Our target is a glutaredoxin domain-containing protein from the flowering plant group Pentapetalae. The site is a mostly helical surface, with a tryptophan on one side and a valine-bearing patch on the other.

Here is the target sequence: MERISEMVSDNPVVIFSKSSCWVSHSIKSLLYGLGANLTVYDLDLITGGYEIEQALRPLGHSPTVPAVFIGGDFAGGAKEIVTLHVNGSLISKL

And here is the starting binder, a helical miniprotein of 86 residues: SEDEAEAILEKMMGEMREMVKLYAKALLKQPGMSKEEVREEMEELSKDWKEYLREQAKKNGIDLKEAEDAFEKAFSEALDEVLAQQ

Predicted starting complex, target first:
Amino acid sequence: MERISEMVSDNPVVIFSKSSCWVSHSIKSLLYGLGANLTVYDLDLITGGYEIEQALRPLGHSPTVPAVFIGGDFAGGAKEIVTLHVNGSLISKL
Amino acid sequence: SEDEAEAILEKMMGEMREMVKLYAKALLKQPGMSKEEVREEMEELSKDWKEYLREQAKKNGIDLKEAEDAFEKAFSEALDEVLAQQ
Repeated sequence: MERISEMVSDNPVVIFSKSSCWVSHSIKSLLYGLGANLTVYDLDLITGGYEIEQALRPLGHSPTVPAVFIGGDFAGGAKEIVTLHVNGSLISKL
Repeated sequence: SEDEAEAILEKMMGEMREMVKLYAKALLKQPGMSKEEVREEMEELSKDWKEYLREQAKKNGIDLKEAEDAFEKAFSEALDEVLAQQ
């Protein structure tokens, strides 16, 4: 969690994802389309990615990636982000 | 390998089906949304997803026509399933 806290506090919008994941791609495209200043961490491509993924599991979303942080706060996984987008609430959080 | 390519395609279609269900259900919960409006919105989303599919097919050695046929079938089936539940 401490490494995750540093990663998410340094960047306005952070997504933890996997490089070949359709779900992660969908959420990245959604966020880019809204103009987010998005920082991507592909956990399959970085050192310690497995440990980060395990640290994300207690947040209670499914699947564990993608996981989106906005302004250092956990905004949700795929279901939560899509729900916020469709409801019109996501853009105001960016 | 051919076995790896087929497995990757099947995994992608499973994930895409889940995203269709997630998106379509969220759209249906919006006040005043009709099934036709949901279908139109989902078809628009599919354009970006088709471009991603083509990129992944090329990257992984998946036959493009096979990938596109699988996409159309999986997308249509998942969307029809969600809309039929209403």

Every structure and binding effect we discuss is computed, and none has been measured. At the outset, all three binder helices gather around target Trp22, and helix 1 continues across target Val82 and Val86. Each step mutates the best design so far, which we call the reference, and only an improvement replaces it.

We begin with Asp48Ile, whose predicted binding is weaker than that of the reference. The aspartate, on binder helix 2, hydrogen-bonds to target His25 and Ser29. Isoleucine only grazes that serine, and its greasy, branched side chain may suit this polar spot poorly.

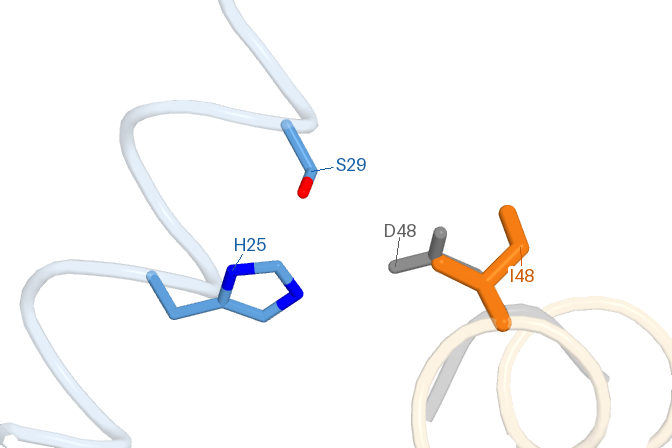
Asp48Ile beside target His25 and Ser29, with the old side chain gray, the new one orange and target residues blue. Each close-up shows one of several predicted models, with close polar atoms joined by dashes; the text follows the consensus of the predictions, so the two can differ.

Leu27Val is predicted to make the binder hold the target less well. Leucine on helix 1 rests against target Val86, which the shorter valine hardly reaches. A new contact between binder Met19 and target Trp22 apparently does not compensate.

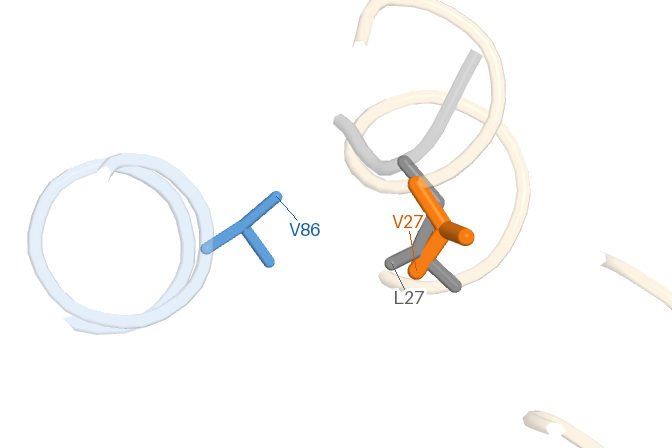
Leu27Val beside target Val86.

For Asp48Ser, the computed verdict is an equivalent binder, so aspartate stays. Serine loses the hydrogen bonds to target His25 and Ser29 and makes no lasting contact. Those bonds therefore look dispensable, suggesting that the earlier penalty came from isoleucine itself.

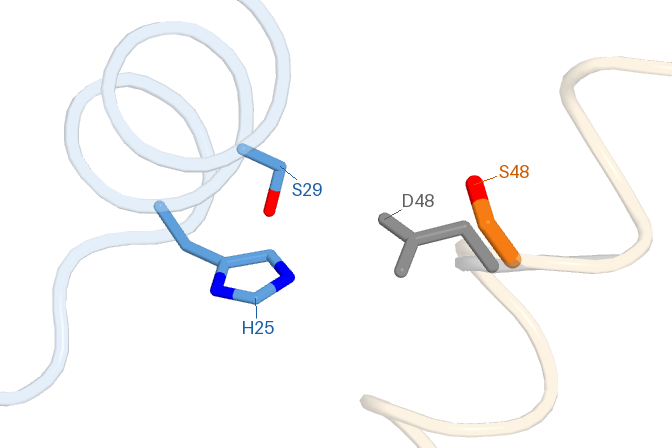
Asp48Ser beside target His25 and Ser29.

Against the reference, Tyr23Ala is expected to be much the weaker binder. The helix 1 tyrosine lies across target Val82 and Val86. With alanine, the binder cannot be placed reliably, plausibly because a methyl group leaves that hydrophobic patch uncovered.

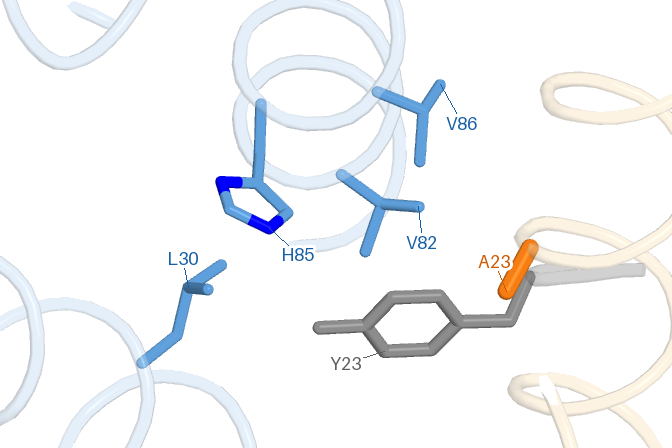
Tyr23Ala with target Leu30, Val82, His85 and Val86.

What Tyr52Ser does to predicted binding is reduce it sharply. The helix 2 ring lies against target Trp22 and His25, whereas serine merely brushes the tryptophan. Other contacts rearrange, with binder Gln56 replacing Asp48 as a hydrogen-bond partner of target His25, but seemingly nothing makes up for the ring.

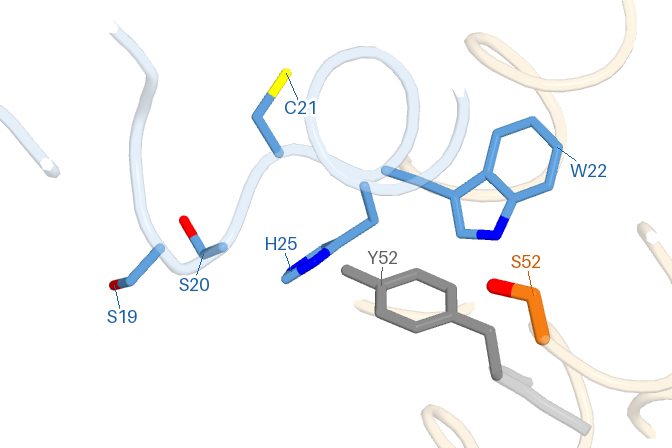
Tyr52Ser with target Cys21, Trp22, His25 and their neighbours.

Next is Lys25Thr, whose modelled binding is on par with the reference. Neither side chain at this helix 1 position steadily engages the target, and we keep the lysine.

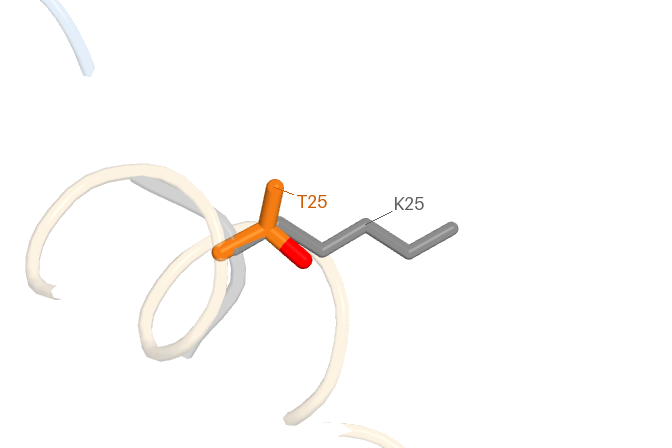
Lys25Thr, with no target residue near enough to draw.

Leu53Val makes the design bind far worse in the prediction. Leucine on helix 2 touches target Trp22, and valine loses that contact. Binder Asp48 also loses its hydrogen bonds, and binder Tyr23 leaves target Val86. Valine branches close to the backbone and is less comfortable in helices, so it may disturb the wider fit.

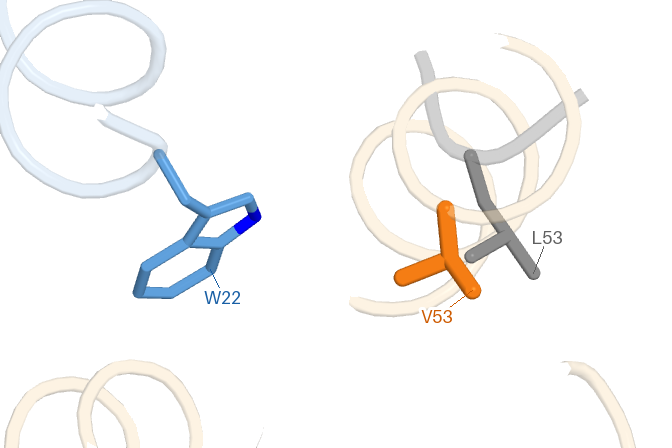
Leu53Val beside target Trp22.

For Glu15Leu, Leu27Val and Tyr52Phe together, the computed verdict is a badly impaired binder. No dependable bound arrangement emerges. Leucine cannot reproduce the helix 1 glutamate's hydrogen bond to the backbone of target Trp22, phenylalanine lacks the tyrosine hydroxyl, and Leu27Val was already unfavorable alone. We cannot apportion the loss among them.

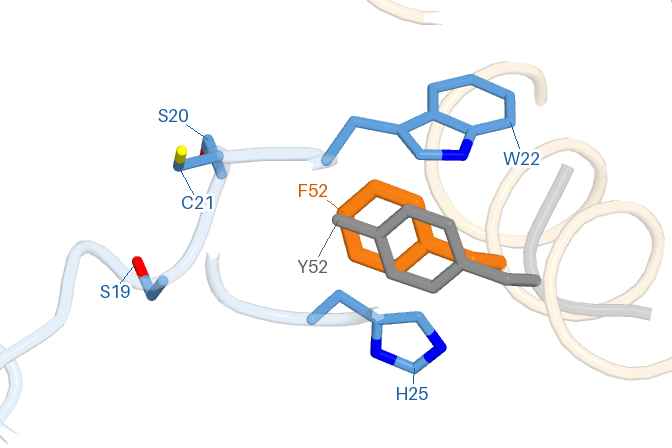
Tyr52Phe with target Cys21, Trp22, His25 and their neighbours.

Compared with the reference, Tyr23Phe is predicted to be the weaker binder. The ring keeps target Val82 but trades target Val86 for Leu30, while binder Met19 leaves target Ser26. The hydroxyl may help position the ring, although losing it costs less than losing the whole ring.

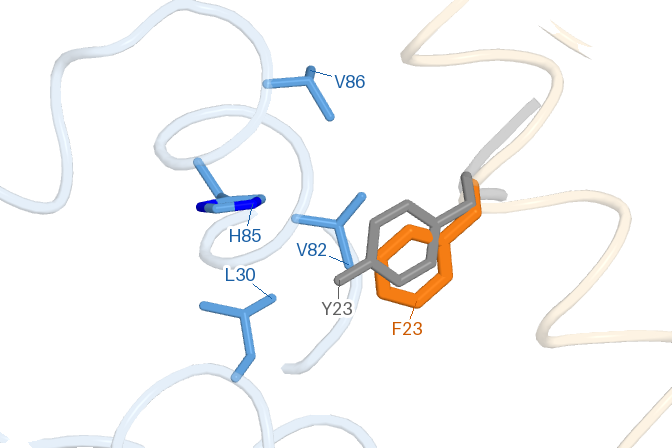
Tyr23Phe with target Leu30, Val82, His85 and Val86.

The expected effect of Leu22Lys is to reduce binding greatly. This helix 1 leucine nestles among target Ala78, Lys79 and Val82, and with lysine the binder's placement becomes uncertain. A likely reason is that a positive charge now faces a hydrophobic patch and another lysine.

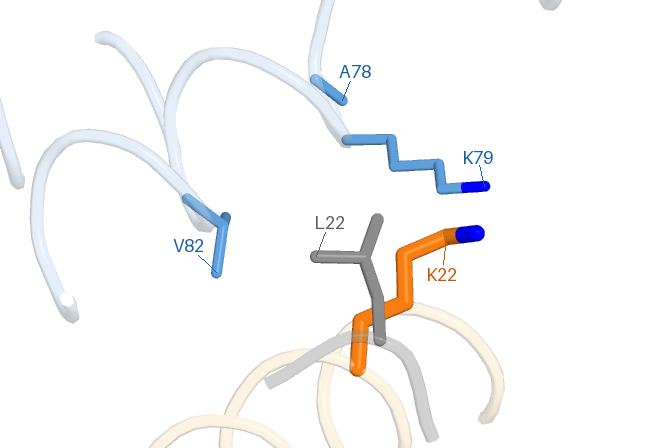
Leu22Lys among target Ala78, Lys79 and Val82.

Now take Met12Leu, whose predicted binding matches that of the reference. On helix 1, leucine turns a glancing contact with target Trp22 into a fuller one. That brings no evident benefit, so methionine stays.

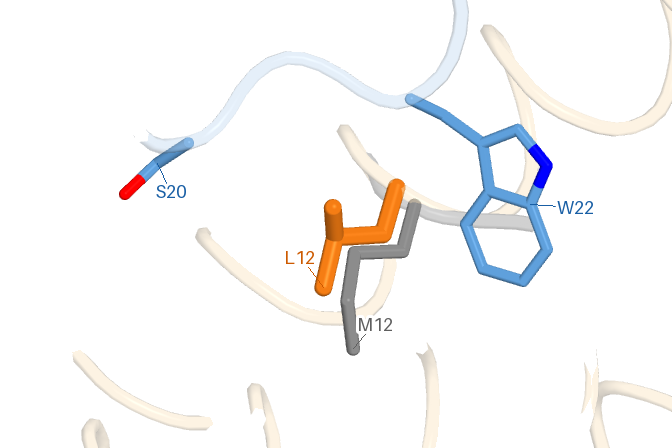
Met12Leu near target Ser20 and Trp22.

Met16Ala is predicted to make the design bind better. Alanine on helix 1 still touches target Trp22, and binder Met19 now reaches that ring too, leaving target Ser26 to hydrogen-bond with binder Tyr23. Removing bulk perhaps lets the helix settle more favorably. There are apparent costs: binder Tyr23 leaves target Val86, binder Asp48 loses its bond to target His25, and binder Lys29 approaches the like-charged target Lys79. Still, this becomes our reference.

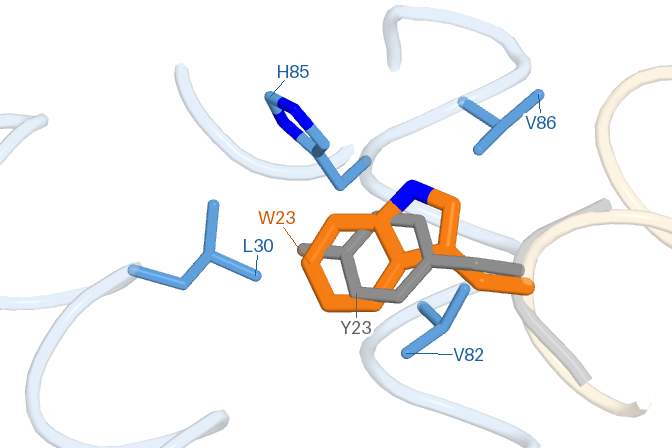
Tyr23Trp with target Leu30, Val82, His85 and Val86.

Wait: that ordering is wrong.

Let me restate the document in its proper order, from the beginning.

Our target is a glutaredoxin domain-containing protein from Pentapetalae, and the account above holds through Met12Leu. The step that directly follows it, made on the starting design and ahead of Met16Ala, combines Tyr23Trp, Tyr52His and Lys59Ile, and is predicted to bind worse. Tryptophan, like phenylalanine, covers target Leu30 and Val82 but leaves Val86. Histidine retains target Trp22 and His25 and hydrogen-bonds to the latter, while isoleucine on helix 2 gives up a faint contact with target Ser20. No single mutation can be blamed, and none is kept. Met16Ala comes after this, and is carried forward alone.

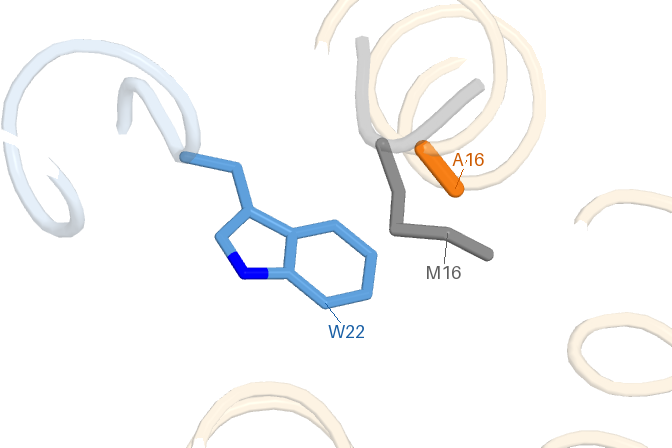
Met16Ala beside target Trp22.

Against this new reference, Glu15Gln is expected to be an equally good binder. Glutamine still leans on target Trp22 but drops the hydrogen bond to its backbone, apparently at little cost. The reference is unchanged.

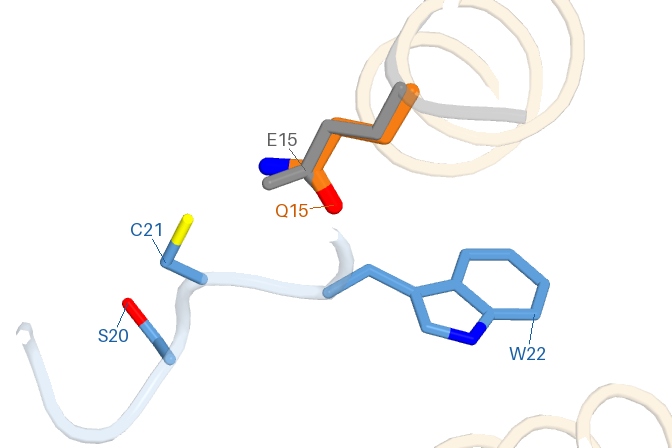
Glu15Gln with target Ser20, Cys21 and Trp22.

What Leu27Tyr does to predicted binding is improve it. Both residues contact target Val86, so the contacts alone do not explain the gain. Since the smaller valine fared worse, greater reach may help. We carry the tyrosine forward.

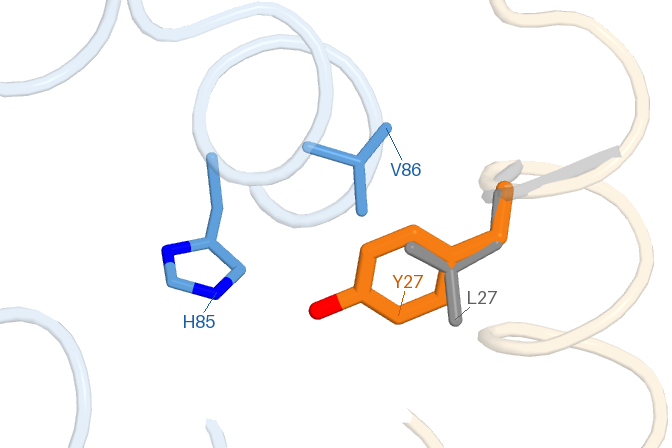
Leu27Tyr beside target His85 and Val86.

With Glu15Gln, Met19Thr and Leu53Gly together, modelled binding is stronger than that of the reference. Glutamine hydrogen-bonds to the backbone of target Trp22, and threonine on helix 1 touches that residue while bonding to the backbone of target Val23. Glycine scarcely reaches the tryptophan, but binder Met13 now does, and binder Asp48 bonds to target His25 and Ser29. So leucine at binder position 53 is dispensable in this setting. We keep all three mutations without crediting any one.

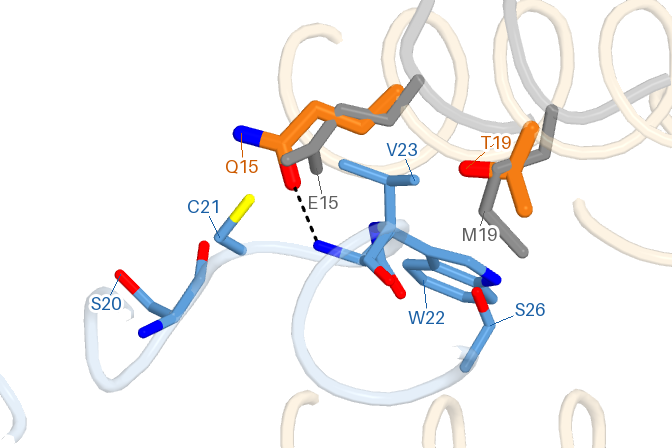
Met19Thr and Glu15Gln with target Trp22, Val23, Ser26 and their neighbours.

For Tyr52Gln, the prediction is far worse binding. Tyrosine here covers target Trp22 and His25 and bonds to the backbone of target Cys21. Glutamine touches the same rings but bonds to the histidine instead, and binder Thr19 loses its hold on target Trp22 and Val23. Although binder Gln56 gains contact with the tryptophan, the aromatic side chain again seems hard to replace.

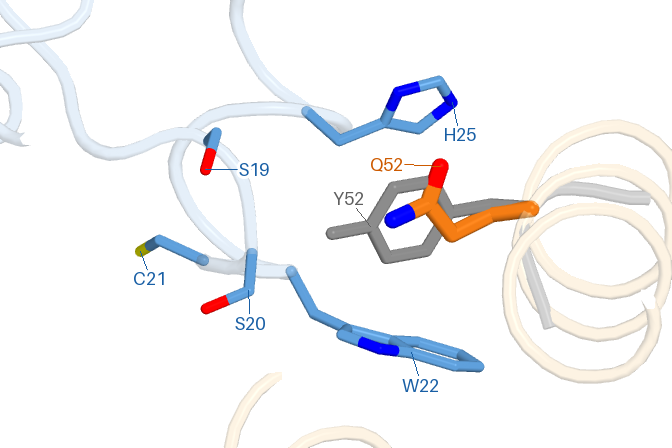
Tyr52Gln with target Cys21, Trp22, His25 and their neighbours.

The computed verdict on Gln15Arg is a severely impaired binder. Glutamine bonds to the backbone of target Trp22, whereas arginine engages target His85 and Val86, with the binder docked differently. The long, charged side chain may not fit the original arrangement.

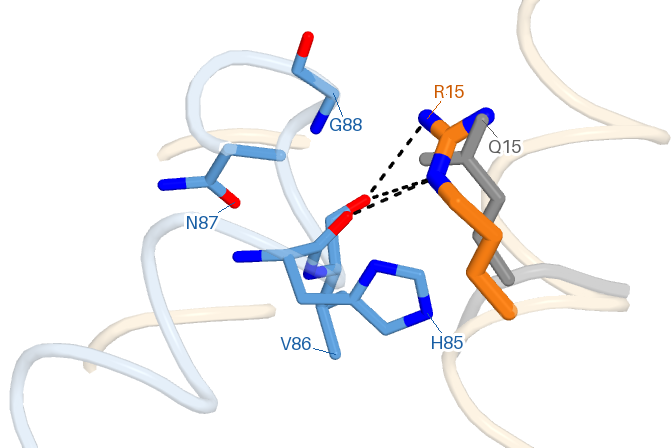
Gln15Arg near target His85, Val86 and Asn87, with the old binder laid onto the new pose.

Versus the reference, Tyr23Gln is predicted to be far the weaker binder. Tyrosine now spans target Ser26, Leu30 and Val82 and hydrogen-bonds to the serine. Glutamine keeps only the valine, and binder Tyr27 loses a hydrogen bond to target His85. Polarity without the ring appears insufficient.

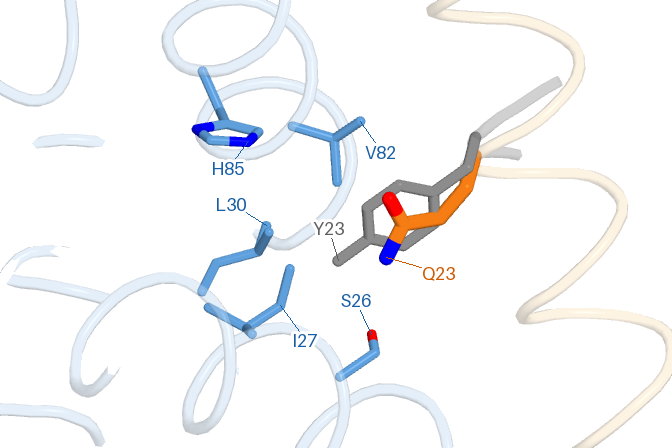
Tyr23Gln with target Ser26, Leu30, Val82 and His85.

The best design therefore carries Glu15Gln, Met16Ala, Met19Thr, Leu27Tyr and Leu53Gly, and is predicted to bind far better than the start, with a confidently modelled interface.

Here is its sequence: SEDEAEAILEKMMGQARETVKLYAKAYLKQPGMSKEEVREEMEELSKDWKEYGREQAKKNGIDLKEAEDAFEKAFSEALDEVLAQQ

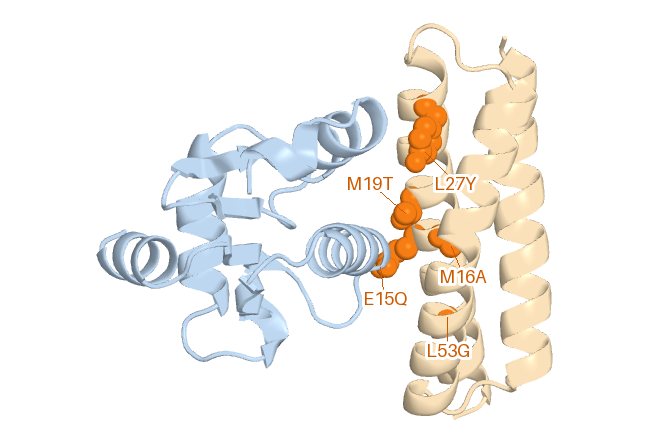
The final complex, with the target pale blue, the binder pale orange and the changed side chains as orange spheres.

So what does this target want? The predictions favor enclosing target Trp22 with binder Met12, Met13, Trp49, Tyr52 and Phe71, alongside a small alanine at binder position 16. Binder Gln15 and Thr19 add hydrogen bonds to the target backbone, and are favored in combination with Gly53. Over the target's valine patch, they favor a hydrophobic leucine at binder position 22 and tyrosines at 23 and 27, offering both a ring and a hydroxyl. They argue against replacing binder Tyr23 or Tyr52, and against giving the binder lysine at 22, arginine at 15, isoleucine at 48, or valine at 27 or 53.